How can one binder suit a surface where oily side chains lie among polar, acidic and basic ones? That is the problem posed by this patch of helices and loops on S-adenosylmethionine decarboxylase from a Paracoccaceae bacterium. Covering any group displaces its water, and the cost depends on what takes the water's place.

Target sequence: MHSHILLKATLDASNPLLTNTVFGSSFLIEWIRMNGMNIIGKPVMHKFETQKDCVNKPGGISGIALLCESHVSIHTYPEIQTIYADMFSCKILDKEKNLSFIKRYEPKSMDFDLIFRN

Starting nanobody (VHH): QVQLQESGGGLVQAGGSLRLSCAVSGISASKLYTYWYRQAPGKQRELVAIIMRKGGTSYADSAKGRFTISRDNTKNTVYLQMDNLKPEDTAVYYCNARYGSSQYWGQGTQVTVSS

Every structure here is predicted, and every verdict on binding comes from scoring those modelled interfaces, not from measurement. Residues are numbered sequentially along each chain, without an antibody scheme.

## Candidate 1

Q: What does S58A, which removes a hydroxyl from the binder's CDR2 loop, do to the starting design?

A: It is predicted to strengthen binding. Ser58 rests against target Phe23 and hydrogen-bonds to target Ser26, while alanine keeps only the Phe23 contact. A nonpolar neighbour for that ring may be worth more than the hydrogen bond. This becomes the current lead.

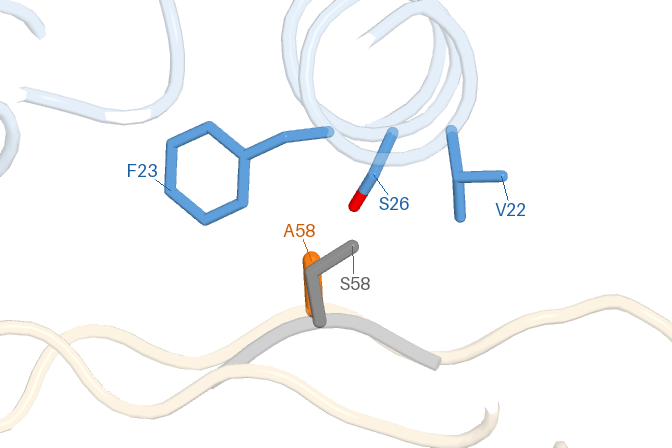
S58A beside target Val22, Phe23 and Ser26, with the old side chain gray, the new one orange and target residues blue. Dashes in these pictures mark polar contacts in a single prediction; the text goes by what most predictions agree on, which may be fewer bonds.

## Candidate 2

Q: What if R53Y/K54Y trades two positive CDR2 side chains for aromatic ones?

A: Computed binding drops sharply. In the current lead, Arg53 forms salt bridges with target Asp12 and Glu106, and both edited positions make backbone hydrogen bonds to Glu106. The candidate has no reliable pose, so the loss of charge pairing is a likely but unproven cause.

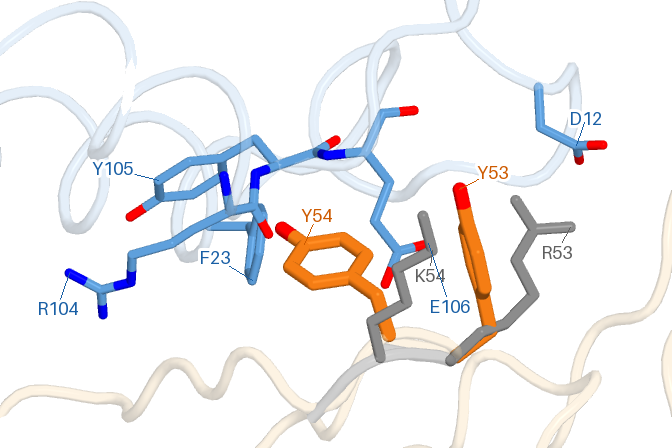
R53Y/K54Y laid onto the earlier design's pose, near target Asp12, Arg104, Tyr105 and Glu106.

## Candidate 3

Q: How does R53D/A58V fare, reversing one CDR2 charge and enlarging the alanine?

A: It is expected to be a much weaker binder, and it cannot be placed with confidence. Aspartate would bring a negative charge to target Asp12 and Glu106, formerly Arg53's partners, which suggests repulsion. This pair alone cannot reveal valine's effect beside target Phe23.

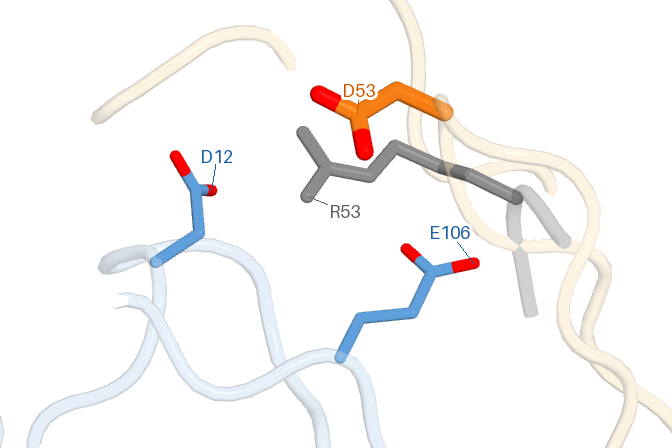
R53D with target Asp12 and Glu106.

## Candidate 4

Q: And A58V by itself?

A: Computed binding is essentially unchanged, so Ala58 stays. Valine touches target Phe23 just as alanine does. This points to R53D as the damaging edit in the previous candidate.

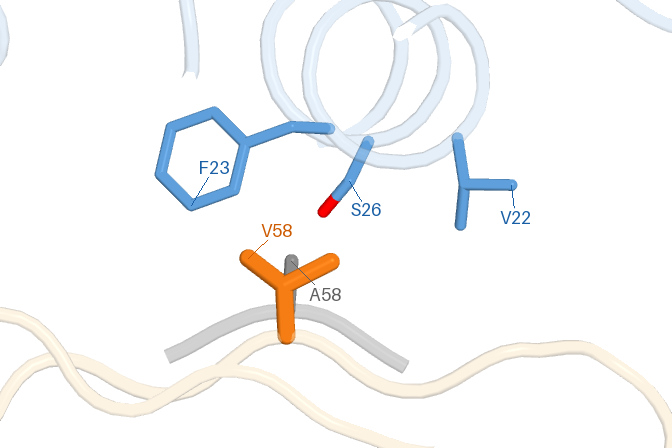
A58V with target Val22, Phe23 and Ser26.

## Candidate 5

Q: What happens when Y33I/Y35F replaces two CDR1 tyrosines?

A: The pair is predicted to destabilize the complex greatly. The current lead's Tyr33 lies along target Ser14, Asn15 and Pro16 and hydrogen-bonds to Glu106, while its Tyr35 also meets Pro16. Branched isoleucine may be a poor substitute for a flat ring, but no dependable pose emerges and neither edit is isolated.

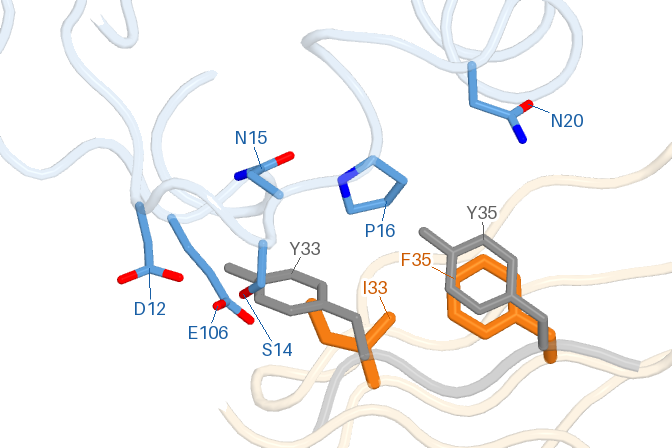
Y33I/Y35F near target Ser14, Asn15, Pro16 and Glu106.

## Candidate 6

Q: What about Y33G/G55S, which adds a glycine to CDR1 and takes one from CDR2?

A: This is expected to reduce affinity severely, and the binding geometry becomes uncertain. Glycine has nothing to cover the target loop as Tyr33 does. Binder Gly55 only grazes target Glu106, though replacing it could also restrict CDR2's backbone.

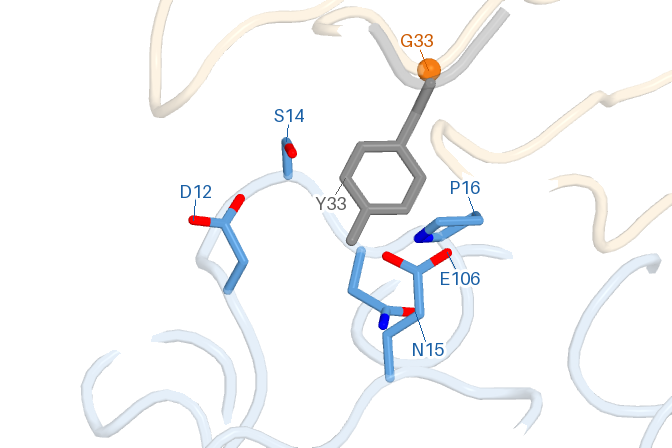
Y33G with target Asp12, Ser14, Asn15, Pro16 and Glu106.

## Candidate 7

Q: G56V/G100R gives side chains to glycines in CDR2 and CDR3. What follows?

A: Computed binding rises substantially. Gly56 has no consistent partner, whereas Val56 nestles against target Phe23, Arg104 and Tyr105. Arg100 merely brushes target Asp12 and Ser14, where glycine brushed Ser14. Newly buried surface around valine is the more plausible explanation, although the edits are not separated. Both enter the current lead alongside S58A.

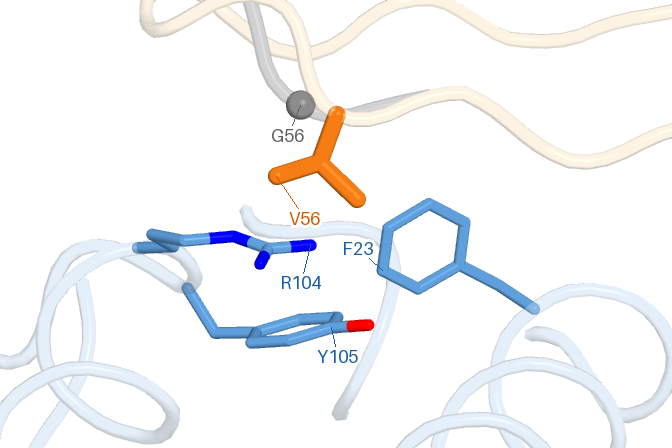
G56V with target Phe23, Arg104 and Tyr105.

## Candidate 8

Q: What comes of Y33F/M52L, dropping a CDR1 hydroxyl and swapping a CDR2 methionine for leucine?

A: Predicted binding holds level, and neither edit is kept. Phe33 loses its contact and hydrogen bond with target Glu106 but still covers Asp12, Ser14, Asn15 and Pro16. Leu52 retains methionine's target partners: Pro16, Phe23, Tyr105 and Glu106. The ring at 33 seems to matter more than its hydroxyl, though there may be compensation: binder Arg53 regains an Asp12 salt bridge that the current lead lacks.

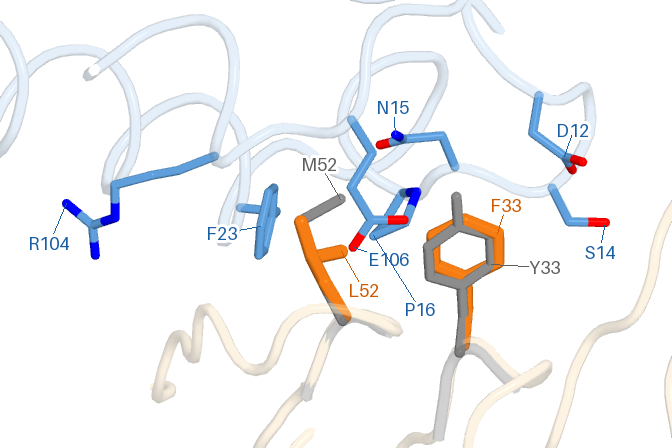
Y33F/M52L near target Asp12, Pro16, Phe23 and Glu106.

## Candidate 9

Q: How does CDR2 respond to a large aromatic, A58Y?

A: The edit is predicted to weaken binding. Tyrosine reaches beyond target Phe23 to Val22 and Ser26, and binder Arg53 pairs with Asp12 again, but framework Leu47 loses its contact with Val22. The ring may displace existing packing, so touching more residues need not mean a better fit.

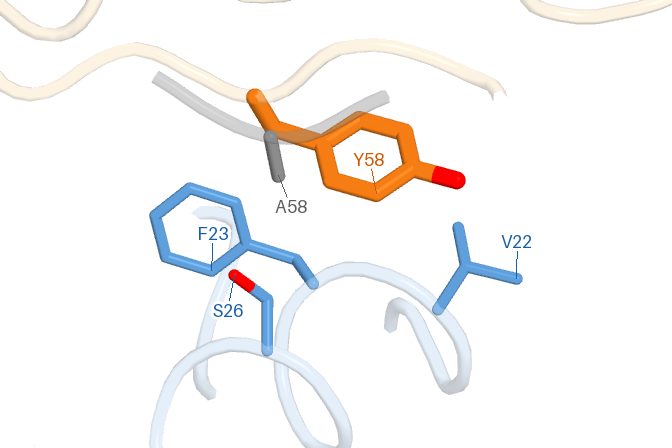
A58Y with target Val22, Phe23 and Ser26.

## Candidate 10

Q: What is the effect of I50L/T57S, which moves one methyl group in CDR2 and removes another?

A: Expected affinity stays about the same, and the current lead stands. Leucine, like isoleucine, sits against target Pro16 and Phe23. Either residue at binder position 57 only skims Phe23 and Ser26.

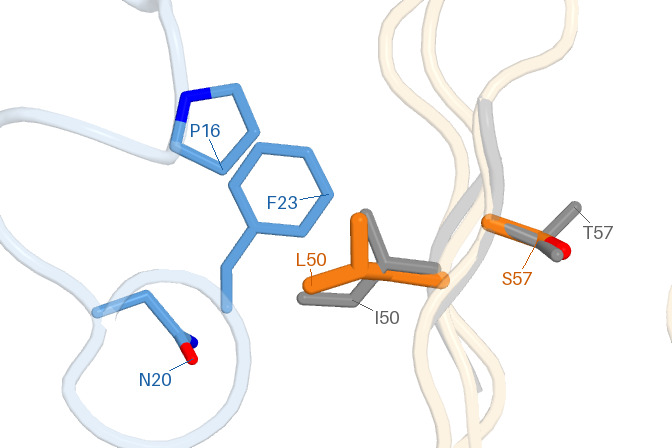
I50L/T57S with target Pro16, Asn20 and Phe23.

## Candidate 11

Q: Suppose T57I makes that threonine's position nonpolar. What then?

A: Computed binding hardly moves, so threonine remains. Isoleucine keeps a faint contact with target Ser26 and loses the one with Phe23, apparently finding little to bury itself against.

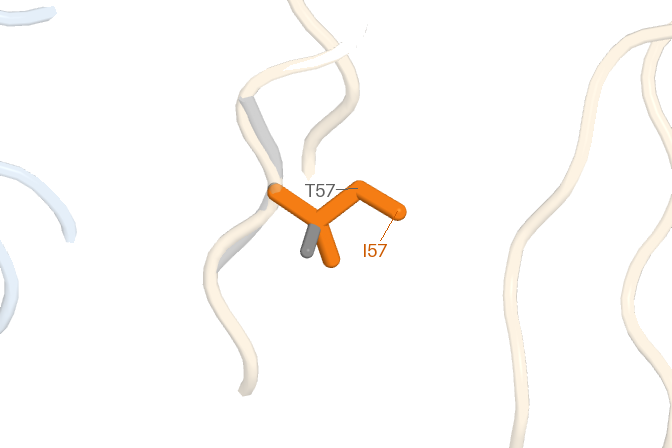
T57I, with no target residue near enough to draw.

## Candidate 12

Q: Where does V56S/R100K lead, with a polar residue in CDR2 and a different cation in CDR3?

A: It is expected to be a weaker binder. Ser56 exchanges valine's packing against target Phe23, Arg104 and Tyr105 for a hydrogen bond to Arg104's backbone. Lys100 gains a backbone hydrogen bond to target Ser14, and binder Arg53 recovers its Asp12 salt bridge. These polar gains compete with water and probably fail to repay the lost packing.

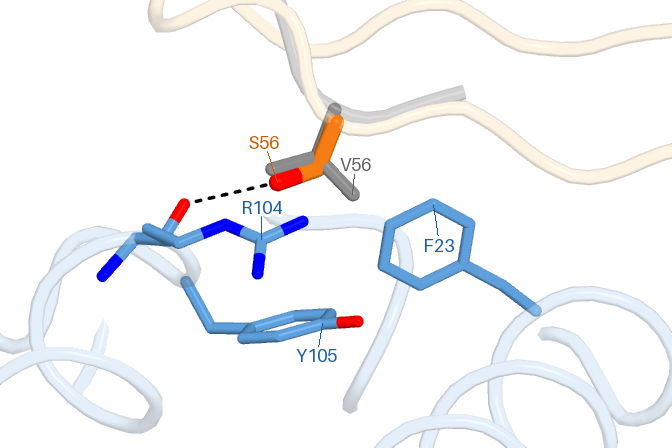
V56S with target Phe23, Arg104 and Tyr105.

## Candidate 13

Q: What does T57S do alone?

A: The complex is predicted to be about as stable as before, and the edit is not adopted. Serine keeps threonine's glancing contacts with target Phe23 and Ser26, consistent with a position at the interface's edge.

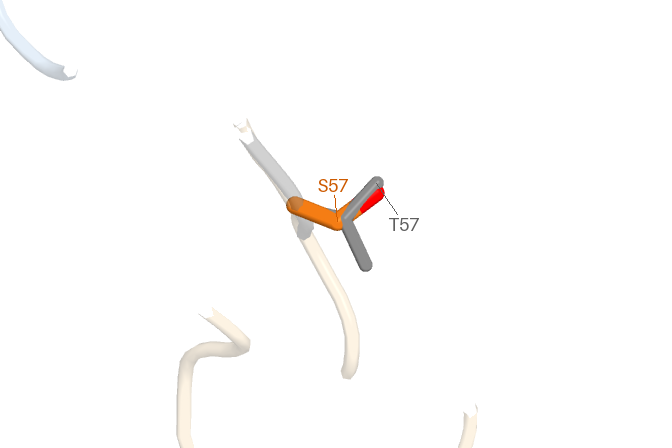
T57S, with no target residue within drawing range.

## Candidate 14

Q: How about V56L/A58M, lengthening two nonpolar CDR2 side chains?

A: No real change in affinity is expected, so the current lead remains. Leu56 keeps target Arg104 and Tyr105 but loses Phe23, Met58 adds Val22 and Ser26 to its Phe23 contact, and binder Arg53 again bridges to Asp12. Gains and losses may cancel. Flexible methionine perhaps fits position 58 more easily than rigid tyrosine.

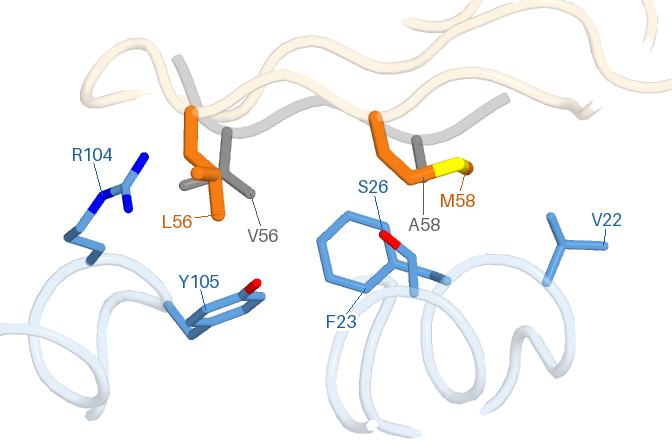
V56L/A58M with target Val22, Phe23, Ser26, Arg104 and Tyr105.

## Candidate 15

Q: What results when I50Y/T57Y puts two tyrosines into CDR2?

A: Computed binding falls steeply, leaving no trustworthy pose. Ile50 normally fits against target Pro16 and Phe23, while Thr57 is peripheral and accepts other replacements. Crowding at 50 is therefore the likelier cause, although Tyr57 cannot be excluded.

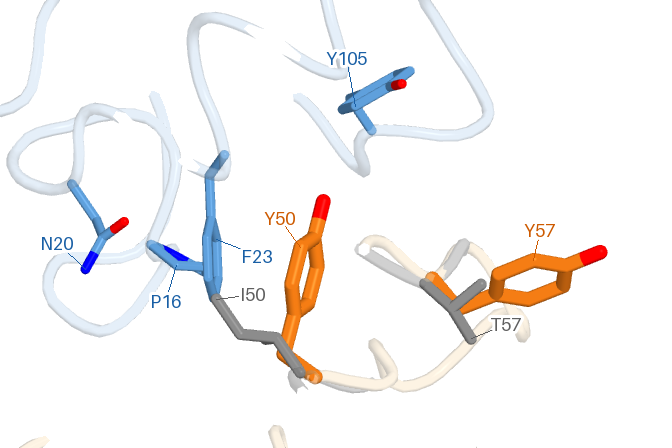
I50Y/T57Y with target Pro16, Asn20, Phe23 and Tyr105.

## Candidate 16

Q: What does Y33L/R100K do, placing leucine in CDR1 and lysine in CDR3?

A: It is predicted to destabilize the complex. Leu33 reaches only target Pro16, giving up tyrosine's contacts with Asp12, Ser14, Asn15 and Glu106, hydrogen bond included. Lys100 loses just a marginal touch on Asp12, so the missing ring is the stronger suspect.

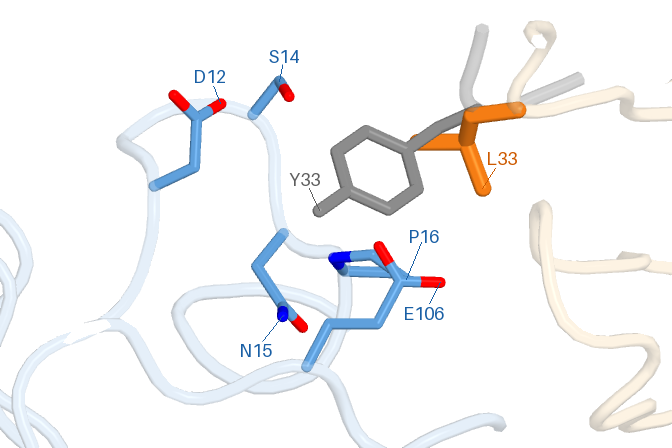
Y33L with target Asp12, Ser14, Asn15, Pro16 and Glu106.

## What the predictions favor

The best design overall is candidate 7, carrying S58A/G56V/G100R, and it is expected to be a much stronger binder than the starting nanobody.

Final sequence: QVQLQESGGGLVQAGGSLRLSCAVSGISASKLYTYWYRQAPGKQRELVAIIMRKGVTAYADSAKGRFTISRDNTKNTVYLQMDNLKPEDTAVYYCNARYRSSQYWGQGTQVTVSS

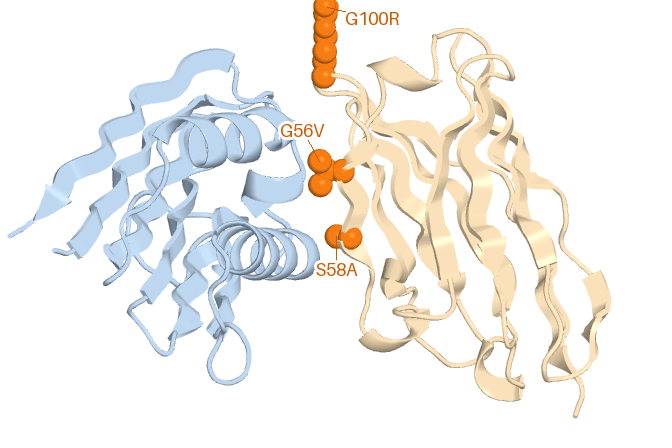
The final complex, with the target pale blue, the binder pale orange and the side chains changed by S58A/G56V/G100R as orange spheres.

The predictions favor nonpolar cover for target Pro16, Val22, Phe23 and Tyr105, supplied by binder Leu47, Ile50, Met52, Val56 and Ala58. Similar side chains appear tolerated: leucine at 50, 52 or 56, and valine or methionine at 58.

Beside that patch, they favor an aromatic ring at binder position 33 across the target loop from Asp12 to Pro16, and a positive Arg53 facing Glu106 and Asp12, with backbone hydrogen bonds linking positions 53 and 54 to Glu106. Binder positions 57 and 100 make little direct contact in the final design.

The models argue against a negative charge at 53 and tyrosine at 58. On the less certain evidence of paired edits, they also discourage losing the ring at 33, serine at 56, and tyrosines at 50 or at 53 and 54.